The target is the sulfurtransferase TusA from Marinomonas.

Target sequence: MLNVQQYDVILDAKEDRCPMPLLKLKLALAKMAVGETICVYATDEGSLKDIPHFLALVGLPLVEQGEQDSIFHFVIRKQES

Starting nanobody, numbered sequentially along the chain: QVQLQESGGGLVQAGGSLRLSCAASAALSRINLVGWYRQAPGKERAAAAAASSSGSTGAADSVKGRFTISRDNAKNTVYLQMNSLKPEDTAVYYCAADLYDNLLPLYWGQGTQVTVSS

All structures and binding effects described here come from computation, and none has been measured.

## Candidate 1: T57→I and L106→V

The binder's T57, in CDR2, grazes target C18 and P19, while its L106, in CDR3, rests against target K26. With isoleucine and valine in their places, computed binding goes down sharply and the nanobody cannot be placed reliably. Valine may be too short to reach K26, though either substitution could be responsible. The starting design remains the best so far.

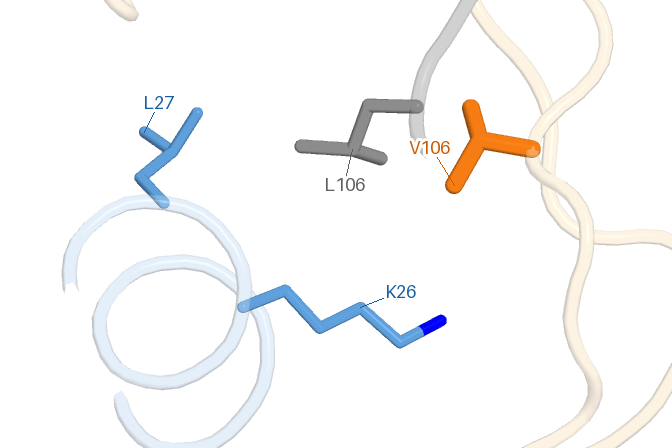
L106→V near target K26 and L27, with the old side chain in gray, the new one in orange and target residues in blue. Here and below, any dashes link polar atoms that lie close in one sampled model; a bond that most other predictions lack is treated as absent in the text.

## Candidate 2: L33→H and G35→D

Both positions lie in CDR1. The binder's L33 nestles among target P19, L22, L23 and K26, and its G35 just brushes L23. Computed binding goes down, leaving no dependable model of the complex. Polar or charged groups are probably costly to bury against this largely hydrophobic patch. Neither substitution is kept.

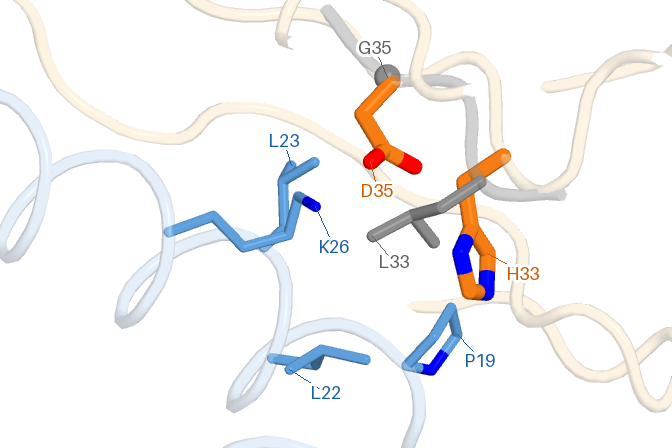
L33→H and G35→D overlaid on the earlier design's pose, with target P19, L22, L23 and K26.

## Candidate 3: L33→Y and G35→W

The same two binder positions, both facing target L23, now receive large aromatic side chains. Computed binding goes down steeply, and the binding mode is uncertain. The rings may need more room than a leucine and a glycine leave. The starting design stays.

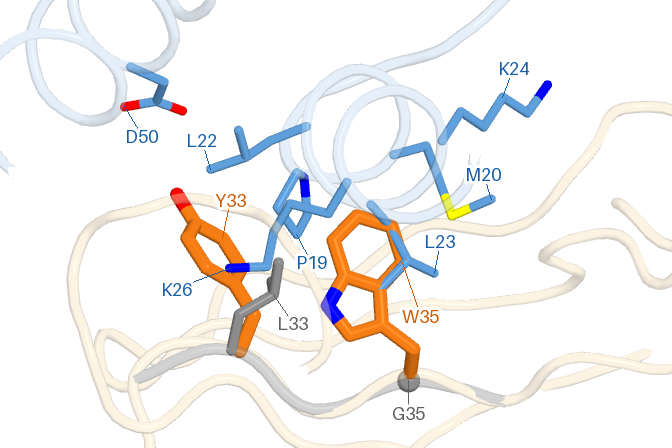
L33→Y and G35→W overlaid on the earlier design's pose, with target residues including P19, L22, L23 and K26.

## Candidate 4: G35→L and D98→W

Leucine replaces the binder's G35 beside target L23, and tryptophan replaces D98, the CDR3 residue that forms a salt bridge with target K26. The pair sends computed binding far down, with no trustworthy placement. Tryptophan cannot balance the lysine's charge, and leucine may crowd L23. Both are dropped.

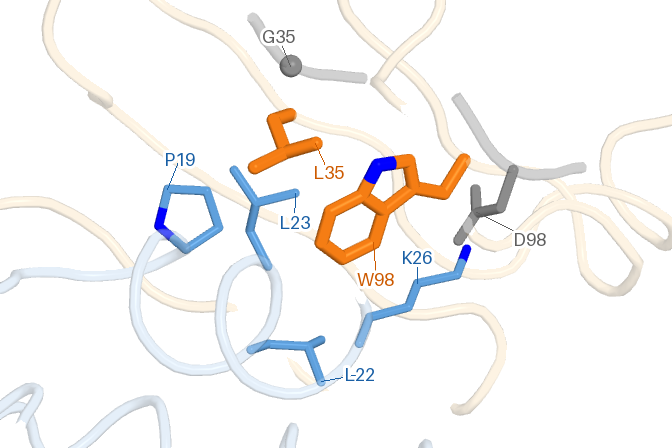
D98→W and G35→L with target P19, L22, L23 and K26.

## Candidate 5: G35→D and T57→M

These binder residues make only glancing contacts, G35 with target L23 and T57 with target C18 and P19. Computed binding goes down, and no clear docking arrangement emerges. A carboxylate beside L23 is a plausible liability, although methionine's effect cannot be separated from it. The starting design is still the best so far.

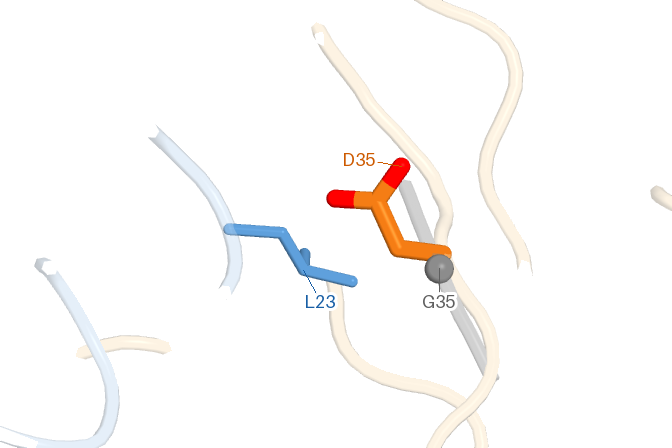
G35→D overlaid on the earlier design's pose, next to target L23.

## Candidate 6: G58→N and L103→A

The binder's G58, in CDR2, skims target C18, P19 and M20. Its L103, in CDR3, leans on target L57 and V58 and hydrogen-bonds through its backbone to K26. With asparagine and alanine substituted, computed binding goes up.

N58 lies against target R17 and hydrogen-bonds to the backbone of C18, and the binder's S56 gains a bond to that backbone too. A103 gives up V58 but keeps the other contacts. An amide suits a loop with exposed backbone groups, which may explain the gain, but neither substitution is tested alone. This becomes the best design so far.

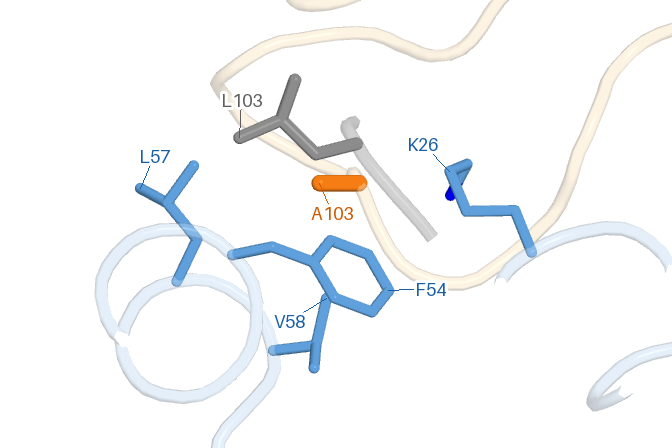
L103→A with target K26, F54, L57 and V58.

## Candidate 7: A50→V and A103→F

Two binder alanines are enlarged: A50 in CDR2, which meets target P19 and L23, and A103, which touches target L57 and bonds to K26 through its backbone. Computed binding goes down by a wide margin, and the model cannot settle on a complex. One or both sites may lack space for the added bulk. Candidate 6 stays in place.

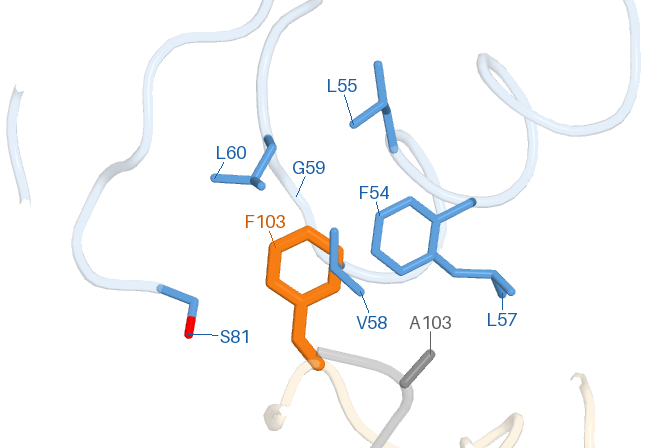
A103→F overlaid on the earlier design's pose, with target residues including F54, L57, V58 and L60.

## Candidate 8: G35→L and S56→D

The binder's G35 sits at the edge of target L23, and its S56, in CDR2, hydrogen-bonds to the backbone of target C18. The result is a large drop in computed binding, without a reliable orientation. Leucine may again crowd L23, and aspartate cannot donate a hydrogen bond as serine can. Neither is carried forward.

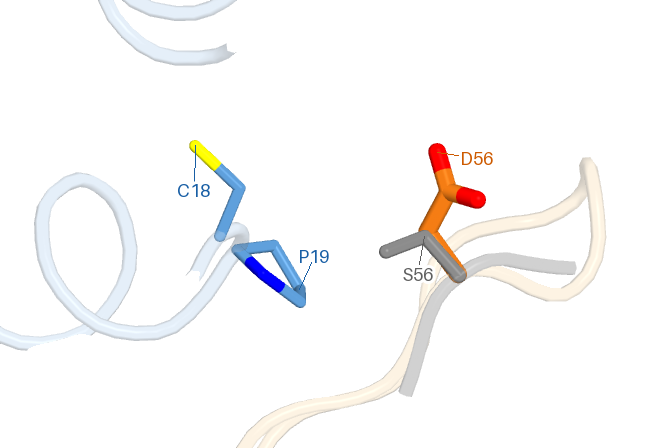
S56→D overlaid on the earlier design's pose, with target C18 and P19.

## Candidate 9: L33→Y and L106→G

Both binder leucines touch target K26, and L33 also contacts P19, L22 and L23. Computed binding goes down sharply, leaving the complex poorly defined. Tyrosine may overfill one site while glycine empties the other. Candidate 6 remains the best design so far.

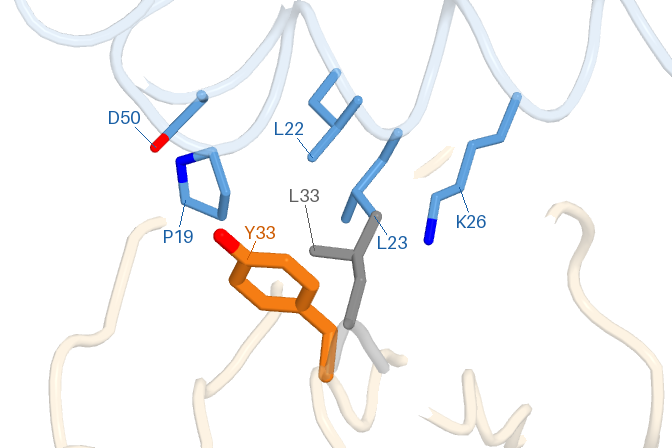
L33→Y with target P19, L22, L23, K26 and D50.

## Candidate 10: N58→D and A103→L

The binder's N58, which touches target R17 and bonds to the C18 backbone, becomes acidic, and A103, beside target L57, returns to leucine. Here computed binding goes down.

D58 makes a salt bridge and a hydrogen bond with target R17 and reaches M20, as does the binder's A50. However, D58 also sits near the target's negative D16, and the bonds from binder positions 56 and 58 to C18 disappear. L103 adds no contacts over alanine. Repulsion and lost hydrogen bonds may outweigh the salt bridge. Both substitutions are set aside.

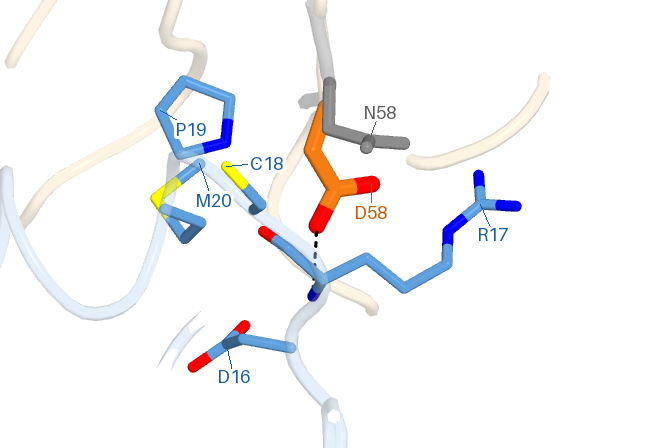
N58→D with target D16, R17, C18, P19 and M20.

## Candidate 11: L33→F and Y100→F

Phenylalanine replaces both the binder's L33, in the patch around target L22 and L23, and its Y100, a CDR3 residue resting on target L57. Computed binding goes far down, and the nanobody's position is unresolved. Every ring tried at position 33 has accompanied a loss, suggesting that shape matters there as well as hydrophobicity. Candidate 6 is retained.

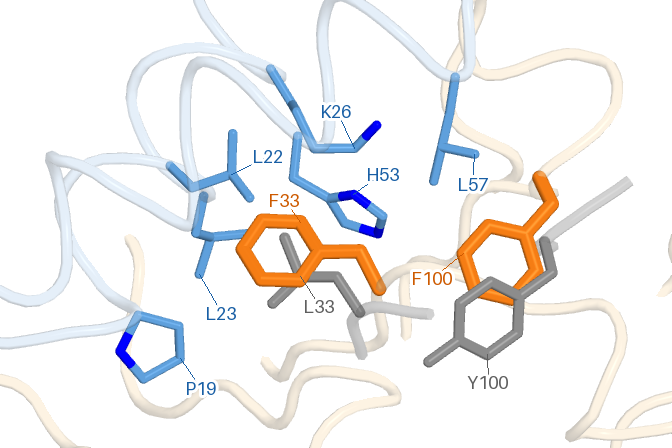
L33→F and Y100→F with target P19, L22, L23, K26, H53 and L57.

## Candidate 12: Y100→F and L104→M

In the binder's CDR3, Y100 contacts target L57, while L104 contacts target V58 and bonds through its backbone to K26. Together the substitutions take computed binding up.

F100 only grazes L57, whereas M104 keeps the leucine's contacts and extends to target L60. The longer, flexible side chain may fit this hydrophobic surface better, though the credit belongs to the pair. Since F100 is tolerated here, L33→F is the likelier problem in candidate 11. Candidate 12 is now the best design so far.

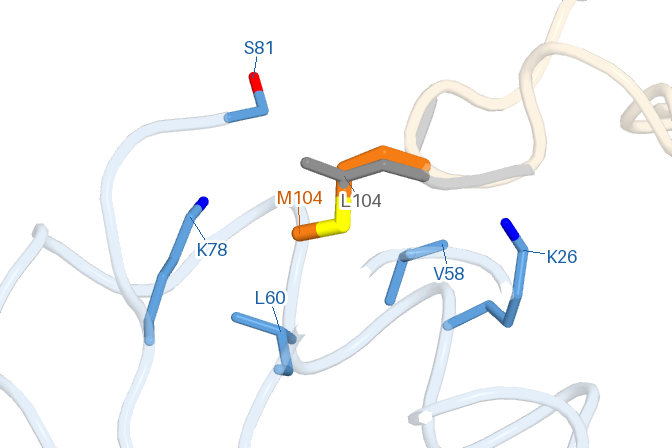
L104→M with target K26, V58, L60, K78 and S81.

## Candidate 13: N32→Y and S52→G

The binder's N32, in CDR1, makes a marginal contact with target L57, and its S52, in CDR2, lies against target P19. Computed binding goes up with this pair.

Y32 spreads across target L22, H53, F54 and L57 and hydrogen-bonds to H53. G52 retains little contact with P19, and the binder's S56 loses its bond to C18. A ring that covers hydrophobic surface while offering a hydroxyl to histidine is the likeliest source of the gain, although glycine may contribute. Both substitutions join the best design so far.

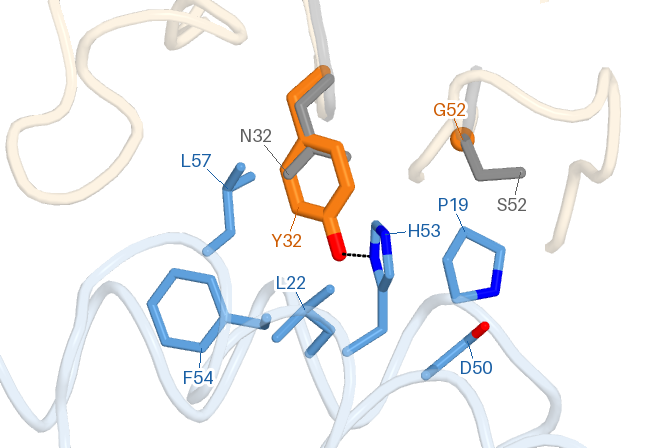
N32→Y and S52→G with target P19, L22, D50, H53, F54 and L57.

## Candidate 14: Y32→F and M104→L

The binder's Y32 loses the hydroxyl available to target H53. Its M104, which now touches target L29, V58 and L60, reverts to leucine. Computed binding goes down heavily, and no convincing complex forms in the model. Losing both the hydrogen bond and methionine's reach could explain this. Candidate 13 stays.

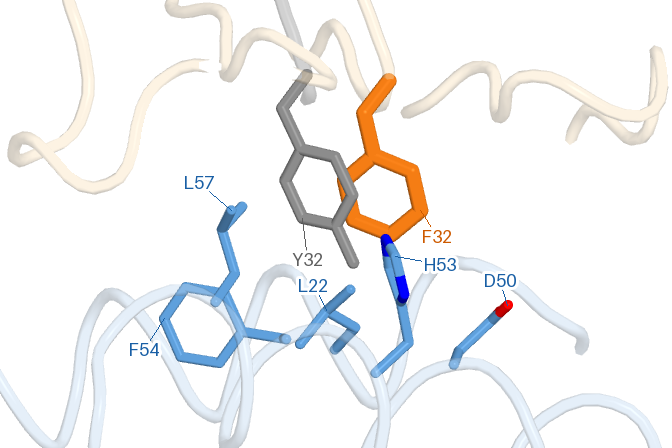
Y32→F with target L22, D50, H53, F54 and L57.

## Candidate 15: V34→M and A103→P

The binder's V34, in CDR1, has no consistent target contact, while its A103 touches target L57 and bonds to K26. With methionine and proline, computed binding goes down.

M34 likewise makes no lasting contact, and P103 keeps the alanine's interactions while adding target F54 and V58. The contacts do not explain the decline. Neither substitution is kept.

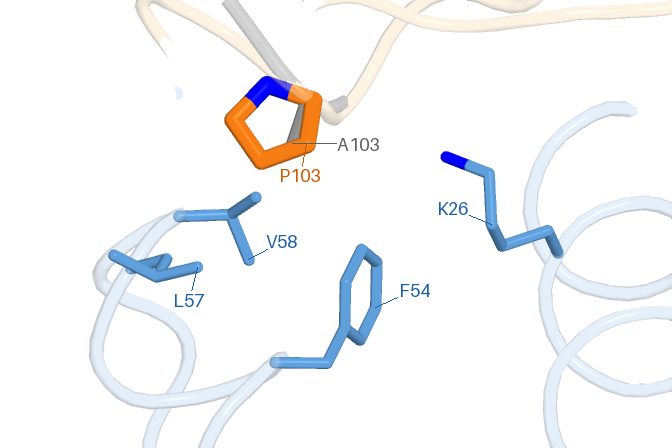
A103→P with target K26, F54, L57 and V58.

## Candidate 16: Y32→F and D98→Q

The binder's Y32 hydrogen-bonds to target H53, and its D98 pairs with the charge of target K26. Replacing both brings computed binding down sharply.

F32 keeps the ring's contacts but not the hydrogen bond. Q98 touches target F54 and hydrogen-bonds to K26, with no salt bridge. The binder's L33 also loses K26, and A103 loses both K26 and L57. This suggests that the charge pair helps organize the surrounding loops. Candidate 13 remains the best design so far.

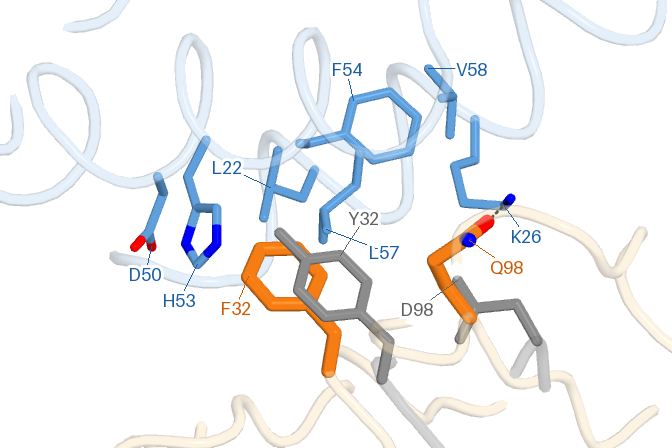
Y32→F and D98→Q with target residues including L22, K26, H53, F54 and L57.

## Candidate 17: Y32→F and A103→P

The binder's Y32, bonded to target H53, and its A103, bonded to target K26, both touch target L57. For this combination, computed binding goes down.

F32 loses H53 altogether. P103 again adds target F54 and V58, but the binder's M104 loses its backbone bond to K26 and its contact with L29. Proline may constrain CDR3 unfavorably, and the missing hydroxyl probably costs something too. Both are discarded.

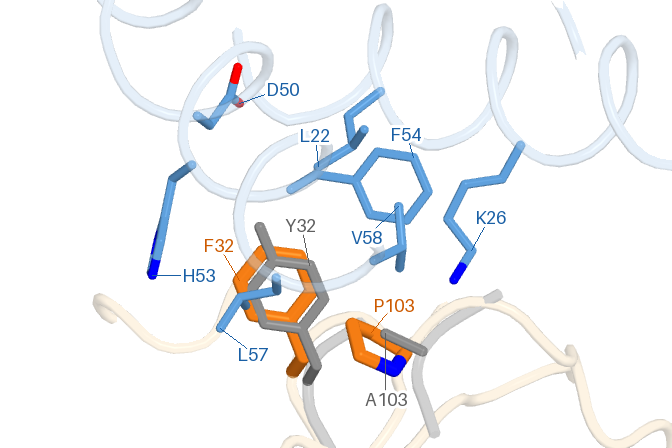
Y32→F and A103→P with target residues including K26, H53, F54, L57 and V58.

## Candidate 18: G35→S and N58→E

The binder's G35 has slight contact with target L23, and its N58 touches target R17 and bonds to the C18 backbone. Computed binding goes down a long way.

S35 presses against L23. E58 forms a salt bridge with R17 and reaches M20 but lacks the C18 bond. Elsewhere, the binder's Y32 loses its H53 bond and F54 contact, and L33 loses K26. Even a small side chain at position 35 may displace CDR1, though glutamate could also shift the binder. Neither is adopted.

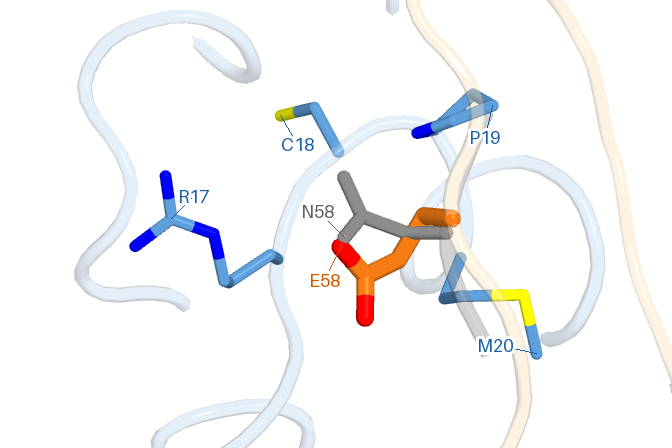
N58→E with target R17, C18, P19 and M20.

## What the predictions favor

Candidate 13 is the best design overall, carrying N32→Y, S52→G, G58→N, Y100→F, L103→A and L104→M. Its computed binding is far above that of the starting design, and its modelled interface is moderately confident.

Final sequence: QVQLQESGGGLVQAGGSLRLSCAASAALSRIYLVGWYRQAPGKERAAAAAAGSSGSTNAADSVKGRFTISRDNAKNTVYLQMNSLKPEDTAVYYCAADLFDNAMPLYWGQGTQVTVSS

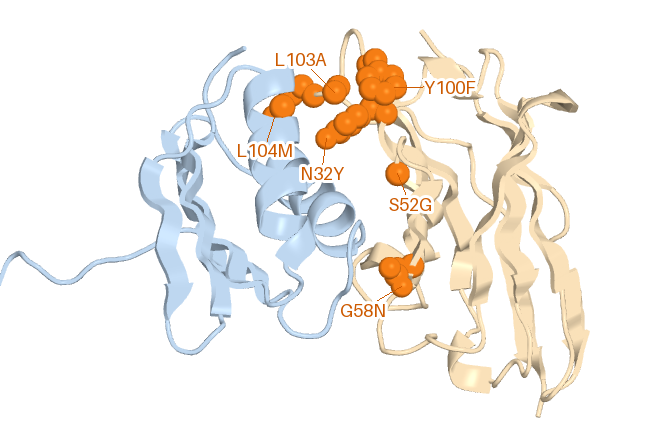
The final complex, with the target in pale blue, the binder in pale orange and side chains that differ from the start as orange spheres.

Because substitutions come in pairs, preferences at single positions are inferences. The predictions favor close hydrophobic cover of the target surface from P19 to L27, supplied by the binder's L33 and A50 and by framework Y37, A47 and W108. Target K26 appears central, taking a salt bridge from binder D98, backbone hydrogen bonds from A103 and M104, and contacts from L33 and L106. Framework E44 adds a salt bridge to target K31.

Around this core, the favored binder side chains are tyrosine at 32 for target H53 and its hydrophobic neighbors, a neutral amide at 58 for the C18 backbone, alanine at 103, and methionine at 104 to reach target L29, V58 and L60. Two like-charge pairs remain unexplored: binder D61 near target E15, and binder K64 near target R17.

The predictions argue against rings at binder position 33, any of the side chains tried at 35, losing the hydroxyl at 32 or the charge at 98, enlarging 103 and shortening 106. They also disfavor an acid at 58, despite the salt bridge it makes with target R17.